# Minibinder variants against a Paenibacillus GNAT acetyltransferase

The target was an acetyltransferase (GNAT) family protein from Paenibacillus.

Target sequence: MNRVLEQYENKYDYMYLFANESVLDFYPKFGFKPVEEHLFSMDYTAKKRSVPADIRKLDVTNTEDVRLLSTFASERRPVSQHFATAQTKGILMFYCLNVFSHDIYYLEKENVIVVYQKEGNTINLFDVISLNEIHMTDILHQITDEDTQEITFHFTPDPVENMMLKSTITNEGLFVKPHGEKLYPVHVKHPITSIA

Starting binder sequence: SLRGLSIDELEEYALKLAIDYGIEDHGLKNPRLINKKRFSLDNFYIFIFEFEDDTDDDIIIIIVIFDFDPDPNSDDVDIQVWFYRRPN

Folding the sequences together gives this model.
Amino acid sequence: MNRVLEQYENKYDYMYLFANESVLDFYPKFGFKPVEEHLFSMDYTAKKRSVPADIRKLDVTNTEDVRLLSTFASERRPVSQHFATAQTKGILMFYCLNVFSHDIYYLEKENVIVVYQKEGNTINLFDVISLNEIHMTDILHQITDEDTQEITFHFTPDPVENMMLKSTITNEGLFVKPHGEKLYPVHVKHPITSIA
Amino acid sequence: SLRGLSIDELEEYALKLAIDYGIEDHGLKNPRLINKKRFSLDNFYIFIFEFEDDTDDDIIIIIVIFDFDPDPNSDDVDIQVWFYRRPN
Repeated sequence: MNRVLEQYENKYDYMYLFANESVLDFYPKFGFKPVEEHLFSMDYTAKKRSVPADIRKLDVTNTEDVRLLSTFASERRPVSQHFATAQTKGILMFYCLNVFSHDIYYLEKENVIVVYQKEGNTINLFDVISLNEIHMTDILHQITDEDTQEITFHFTPDPVENMMLKSTITNEGLFVKPHGEKLYPVHVKHPITSIA
Repeated sequence: SLRGLSIDELEEYALKLAIDYGIEDHGLKNPRLINKKRFSLDNFYIFIFEFEDDTDDDIIIIIVIFDFDPDPNSDDVDIQVWFYRRPN
């Protein structure tokens, strides 16, 4: 159990944890319930750009770039209206600096930070960090290229017209403890940048 | 107060927190530090400790994060400790 959960138990509609296999039987005794998560993907056909993409890769060794990332991490909106953690700046910064350090991009026109990797014909989109409403179609237009055939979302995306989302159930050891009568949303994926 | 510590002193405090967390909350027996990294910007600090322990063949990663209130006169700090494994 991470100490963060003890500090934040009463601040959120849910208390959650990711358990390893050795403790899977332990947490149900304390009101934690296992939940299914879903990995979302969609088929994608990239449009040819008439102008170059306006993307700048952030350099985690550059103080100004890290300060930009830190500001966005502090002030961001949730990545999805359906489900997103109020996950703190701390763990997001850890993932950006140590796991995705070469995968962070600033989209100048959209004024958003995107964490993604290209894997063959698939874009693995790990996070969209924005101070404003997220316009996914515009973001995807910037980060894709002519070879892109699939987008995999490592968070729960909002519905977008003309997007045919697919989902696959994953068992990542997620447990939640409801506070009161609130229910954990179904058909969701915890953002990868909030998983310890 | 923690705000008065140098980054080296804060790291030593963070290491104690990491070891205590690993033993008390995750059942480590004798964690042996094999690597450490740190990052800081303004009032924000991340300390990353990697351990080996007899209970586990994986590398144990414990992350300690301090986010101090921007007001230099405030003693408020948000402290997070996270536990992670990766294959050796």

Every structure and binding outcome described here was predicted by computation, and none was measured.

## Round 1: I48L

Computed against the starting design, I48L was strongly negative for binding. Binder I48, on strand 2, had rested against target F94, whereas the leucine variant could not be placed reliably on the target. The two side chains are alike in size and hydrophobicity, so the loss may reflect shape: isoleucine branches next to the backbone, which also suits a β-strand. The starting sequence remained the working design.

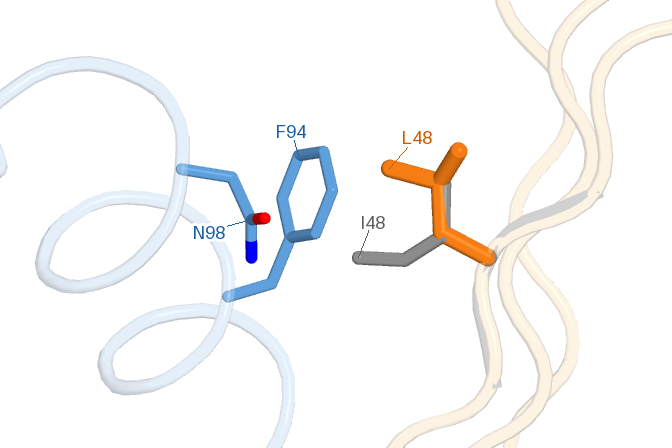
I48L beside target F94 and N98, with the old side chain in gray, the new one in orange and target residues in blue. The close-ups each come from a single predicted structure, whose polar contacts are dashed; the text follows the consensus of the predictions, so the two can differ.

## Round 2: K37M

With K37M, the modelled complex seemed much more loosely bound. Binder K37, on strand 1, had formed a hydrogen bond with target N98, and no dependable binding arrangement emerged after the change. Methionine keeps much of lysine's length but lacks its amino group, so losing that hydrogen bond donor was a likely cause. The change was dropped.

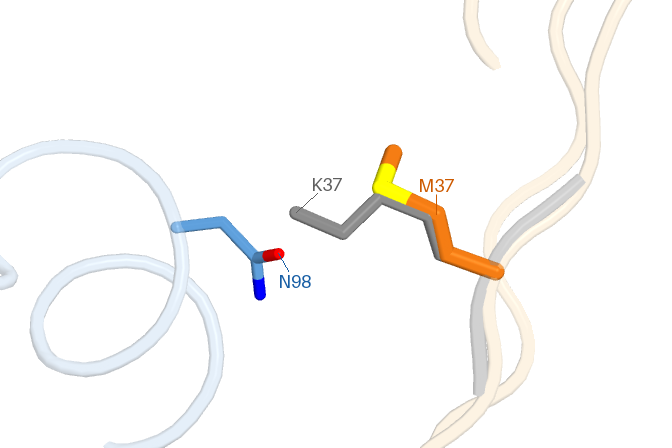
K37M shown with target N98.

## Round 3: L41Q/I63M

With L41Q/I63M in place, predicted binding fell sharply. Binder L41 on strand 1 had lain against target V66 and R67, and binder I63 on strand 3 against target F94. The variant's placement was too uncertain to show new contacts. A polar amide beside a valine, or a flexible methionine in place of a β-branched residue, could each have hurt. The pair did not separate these possibilities, and neither change was kept.

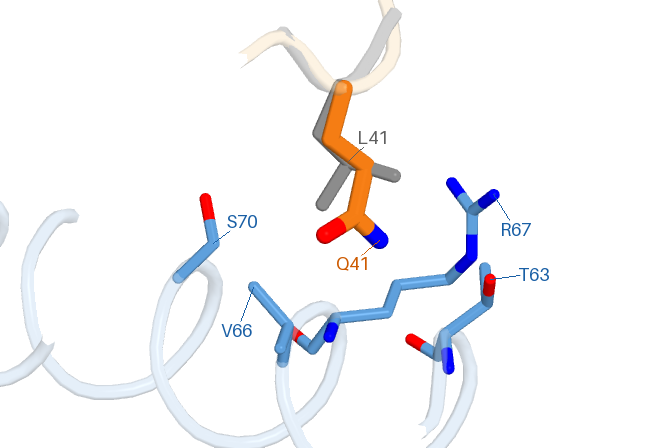
L41Q among target T63, V66, R67 and S70.

## Round 4: V81G/R85S

Changed by V81G/R85S, the binder was expected to hold the target about as strongly as the working design did. Binder V81 on strand 4 had only grazed target N2 and V4, as binder R85 on strand 5 had grazed target N20. Neither replacement made a lasting contact. The binder shifted and its W82 left target V4, which suggested that these contacts contributed little. The working design stayed as it was.

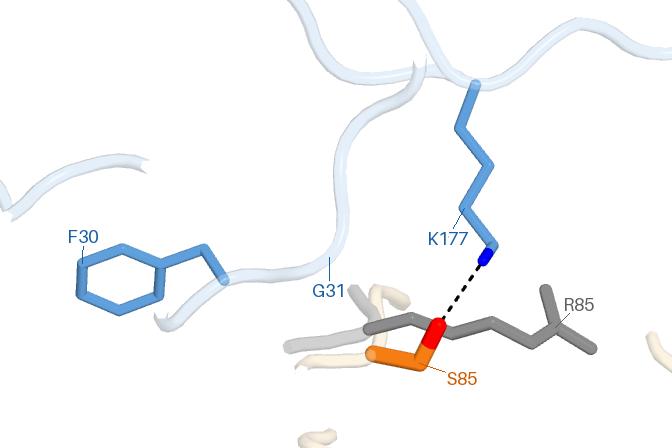
R85S shown with target F30, G31 and K177.

## Round 5: Q80M

Q80M, applied to the working design, yielded a looser predicted binder. Binder Q80 on strand 4 had leaned on target V4, and with methionine there the binding geometry became uncertain. A hydrophobic side chain might have seemed a natural partner for valine, so the old contact did not explain the loss. Glutamine was retained.

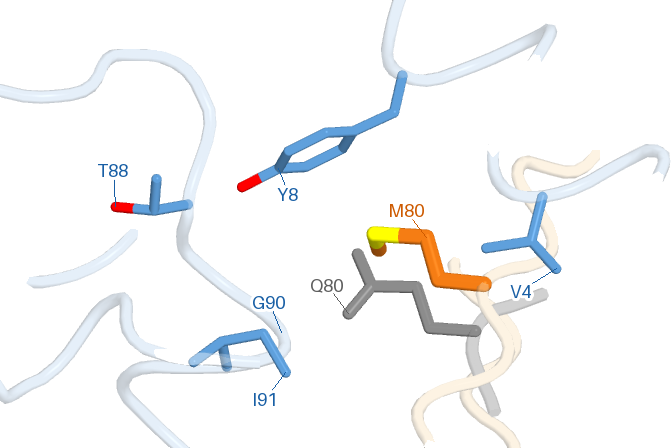
Q80M with target V4, Y8, T88, G90 and I91.

## Round 6: Y21L/Q80S

For predicted binding, Y21L/Q80S was essentially inconsequential. Binder Y21 on helix 1 had hydrogen-bonded to target N2 and lain against target N2 and R3, while L21 found no consistent partner. Binder S80 only brushed target V4, and the binder moved on the surface. Giving up these interactions at no evident net cost suggested that the target's N-terminus was a minor part of the site. The pair was not carried forward.

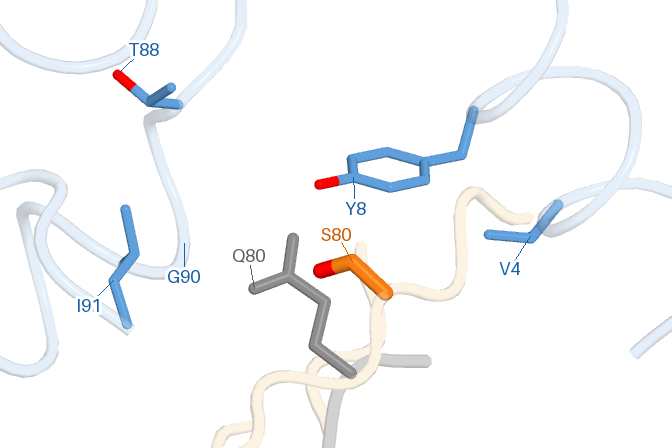
Q80S with target V4, Y8, T88, G90 and I91.

## Round 7: Y21W

Computed against the working design, Y21W was about flat for binding. The larger ring met target L5 in place of the tyrosine's partners, target N2 and R3. As the binder repositioned, its Q80 and W82 lost target V4, and its W82 reached target Y16. One set of peripheral contacts appeared to have been traded for another of similar worth, and tyrosine stayed.

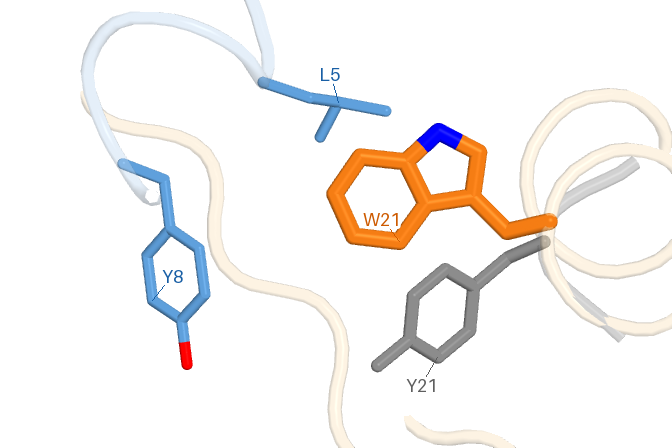
Y21W near target L5 and Y8.

## Round 8: F44I/I48R

With F44I/I48R, the predicted complex seemed far more loosely bound. On strand 2, binder F44 had covered target K89, G90 and M93, and binder I48 had touched target F94. The variant had no trustworthy placement. Isoleucine may have been too short to fill the space that glycine leaves on the target helix, while arginine brought a charge to a hydrophobic contact. Either could have been responsible, and both were discarded.

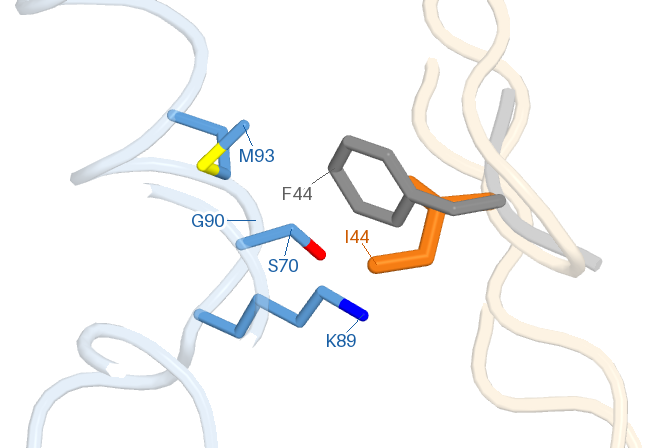
F44I with target S70, K89, G90 and M93.

## Round 9: L41V/Y84F

With L41V/Y84F in place, predicted binding rose. Binder V41 preserved the leucine's contacts with target V66 and R67. On strand 5, binder Y84 had scarcely reached target A196, but F84 settled against target I91, F94 and A196. In the adjusted complex, binder D42 also lay against target R67, while binder Q80 and W82 parted from target V4.

Removing the hydroxyl plausibly let the ring enter a hydrophobic patch, although neither change was tested alone. The double variant became the working design.

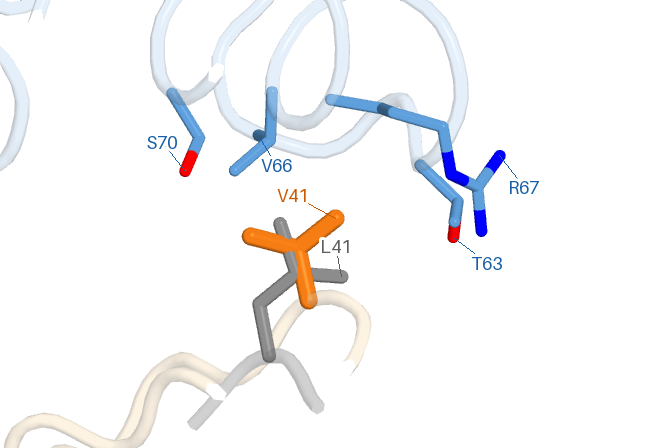
L41V among target T63, V66, R67 and S70.

## Round 10: D42Q/I48E

Changed by D42Q/I48E, the binder was predicted to hold the target much less strongly. Binder D42, in a loop, had sat against target R67 and formed a salt bridge with it, and no credible complex was found for the variant. Glutamine removed the charge needed for that bridge, while glutamate put a charge where binder I48 had faced target F94. Their separate costs were unknown, and the pair was dropped.

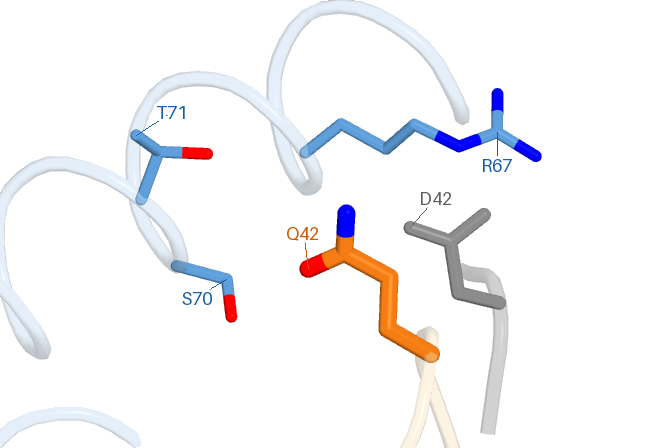
D42Q with target R67, S70 and T71.

## Round 11: D42H

D42H, applied to the working design, yielded a far looser binder in the prediction. Its position on the target was unresolved. Histidine is bulkier than aspartate and offers no negative charge to target R67, so this single change supported the inference that the salt bridge was an important anchor. Binder D42 was retained.

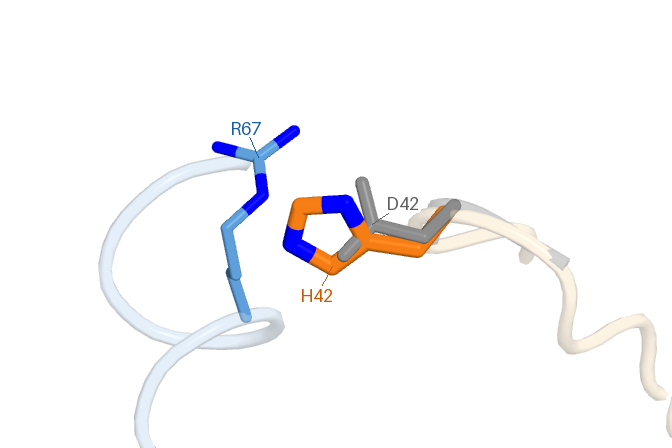
D42H beside target R67.

## Round 12: F84L

For modelled binding, F84L was beneficial. Binder L84 kept the phenylalanine's contacts with target I91, F94 and A196 and added target Y95. The binder also shifted, so that its H26 lay against and hydrogen-bonded to target Y27, and its D56 hydrogen-bonded to target N20. The patch apparently needed no aromatic ring, and a smaller, branched hydrophobe may have fitted it more closely. F84L joined L41V in the working design.

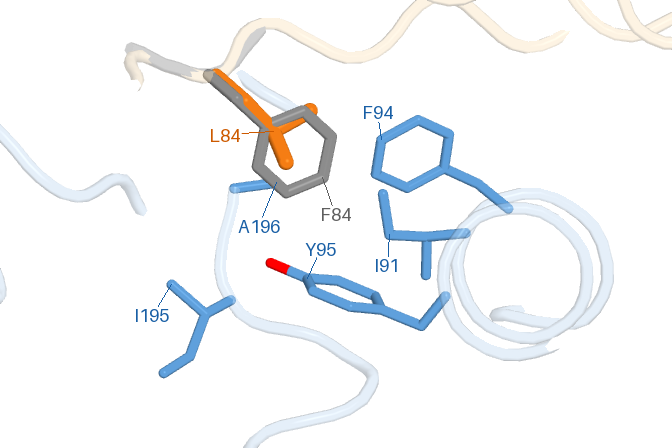
F84L among target I91, F94, Y95, I195 and A196.

## Round 13: Q80M

Computed against the updated working design, Q80M was strongly negative for binding. By now binder Q80 was hydrogen-bonded to the backbone of target Q87, whereas M80 made no persistent contact. Binder D58 also lost a hydrogen bond to target N20, and binder W82 and L84 came away from target T88 and F94, respectively.

The missing backbone bond might explain why the penalty exceeded that in round 5, but not the earlier loss itself. Since serine had been tolerated alongside Y21L, the position may simply have favored a polar residue. Glutamine stayed.

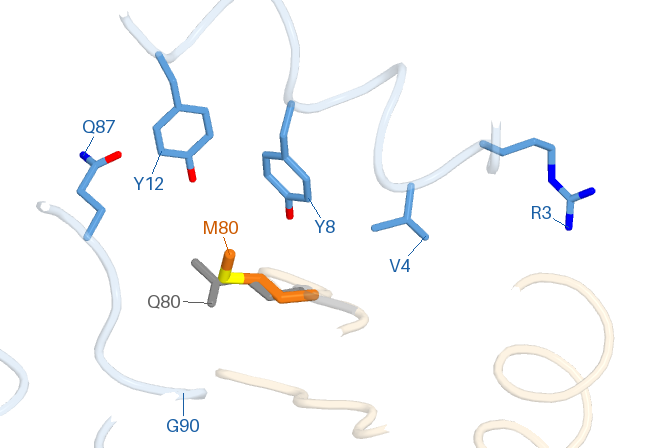
Q80M with target R3, V4, Y8, Y12, Q87 and G90.

## Round 14: D25E/D67R

With D25E/D67R, the modelled complex seemed much more weakly held. Binder D25 on helix 1 had only skimmed target F26 and Y27, while binder D67 on strand 3 had formed a salt bridge with target K89. The variant could not be positioned with any certainty. Facing a lysine with arginine looked the likelier cause, though the milder D25E could not be cleared. Neither was kept.

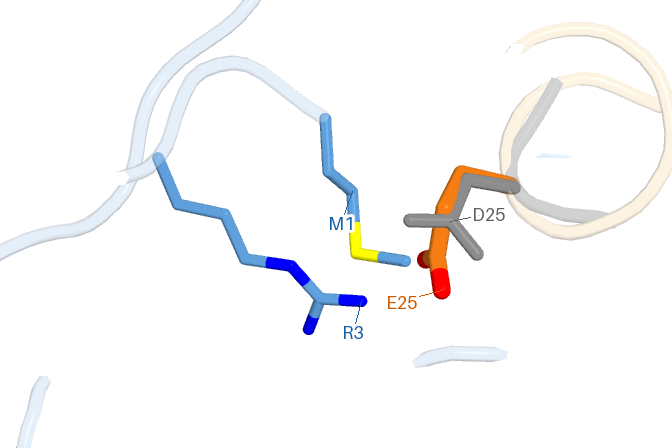
D25E shown with target M1 and R3.

## Round 15: I63P

With I63P in place, computed binding rose. Binder P63 contacted target F94, as isoleucine had. The binder resettled, bringing its I48 against target N98 while giving up the packing of its H26 on target Y27 and the hydrogen bonds from its D56 and D58 to target N20.

Proline usually suits a strand poorly because it lacks a backbone NH, and these contacts did not fully explain the gain. Its ring may have altered how the sheet met the target helix. I63P entered the working design.

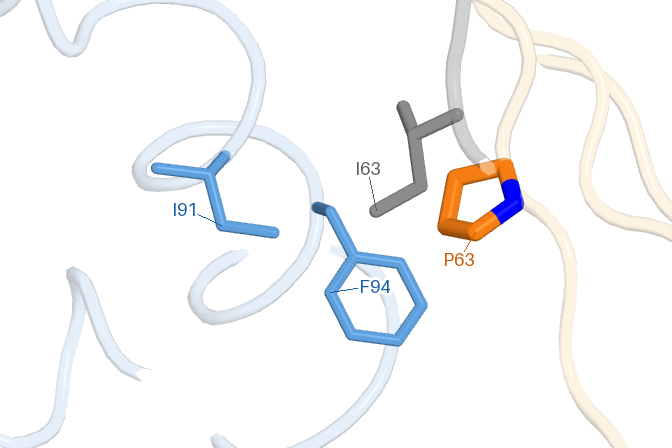
I63P beside target I91 and F94.

## Round 16: F44Y/P63M

Changed by F44Y/P63M, the binder was expected to bind less strongly. Binder Y44 kept target K89 but lost the phenylalanine's contacts with target G90 and M93, while binder M63 still met target F94. In the shifted complex, binder F39 gained target V66, and binder I46 and I48 gained target L97. However, binder K37 lost its hydrogen bond to target N98, and binder V41 and D42 no longer nestled against target V66 and R67, respectively.

Either the added hydroxyl or the longer methionine could have displaced the sheet. The pair was set aside.

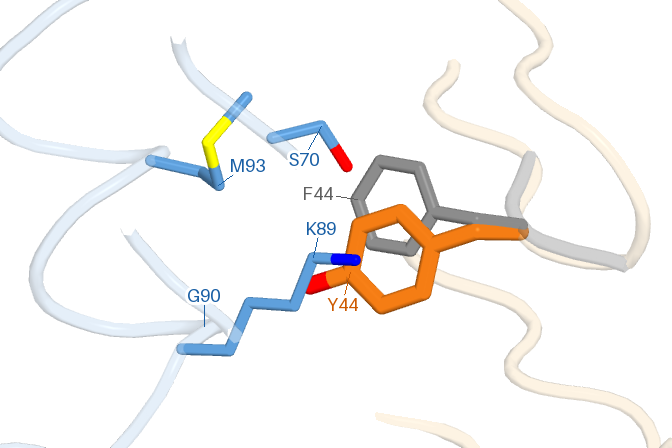
F44Y with target S70, K89, G90 and M93.

## Round 17: I46L/I65V

I46L/I65V, applied to the working design, yielded a tighter predicted binder. Both positions kept their partners: binder L46 on strand 2 met target F94, and binder V65 on strand 3 met target G90. Elsewhere, binder W82 gained target G90 and binder L84 lost target Y95. Reshaping these side chains may have let the sheet sit closer to the helix, but neither change could be credited alone. Both were kept.

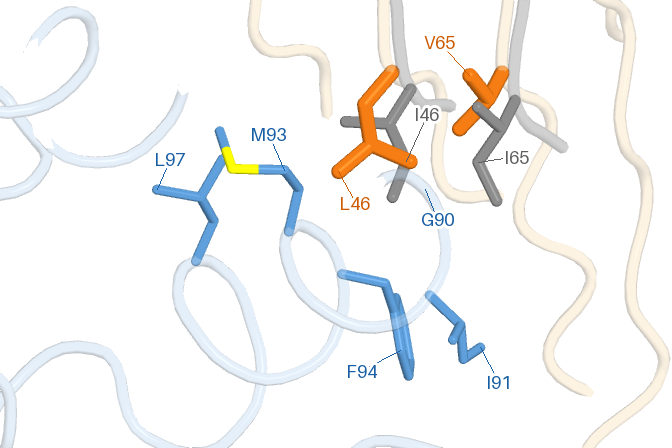
I46L/I65V with target G90, I91, M93, F94 and L97.

## The design with L41V/I46L/I63P/I65V/Y84L

The working design after round 17 was the best overall. It was predicted to bind far better than the starting design, and its interface was modelled with confidence.

Final binder sequence: SLRGLSIDELEEYALKLAIDYGIEDHGLKNPRLINKKRFSVDNFYLFIFEFEDDTDDDIIIIPVVFDFDPDPNSDDVDIQVWFLRRPN

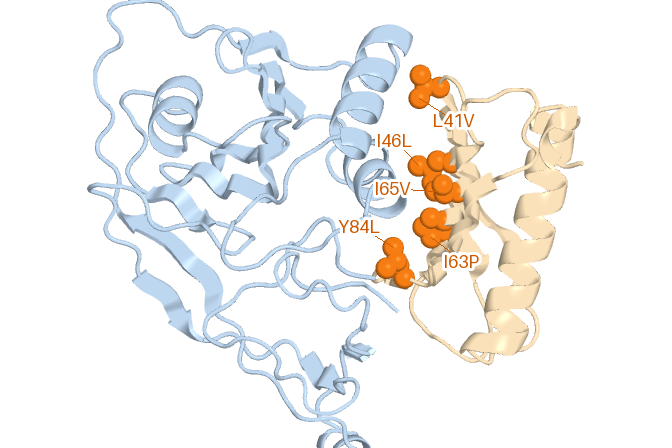
The whole final complex, with the target in pale blue, the binder in pale orange and side chains that differ from the start as orange spheres.

## What this target wants from a binder

The predictions favored a hydrophobic sheet face laid over the target's helical residues from K89 to N98. Target F94 was its center, contacted by binder L46, I48, I61, P63 and L84. Binder F44, V65 and W82 covered target G90, binder F39 met target L97, and binder V41 met target V66 and R67.

Shape appeared to matter as much as hydrophobicity. Single changes in the binder favored isoleucine over leucine at 48, proline over isoleucine at 63, and leucine over phenylalanine at 84. Support for V41, F44, L46 and V65 came only from paired changes.

Around this core, the models favored a hydrogen bond donor at binder position 37 for target N98, and acidic side chains at binder positions 42 and 67 for target R67 and K89. Contacts with the target's N-terminus seemed dispensable.

The predictions argued against removing those polar anchors and against methionine at binder position 80. Less certainly, because they were tried only in pairs, they also disfavored a charge at binder position 48, glutamine at 41, isoleucine or tyrosine at 44, and methionine at 63.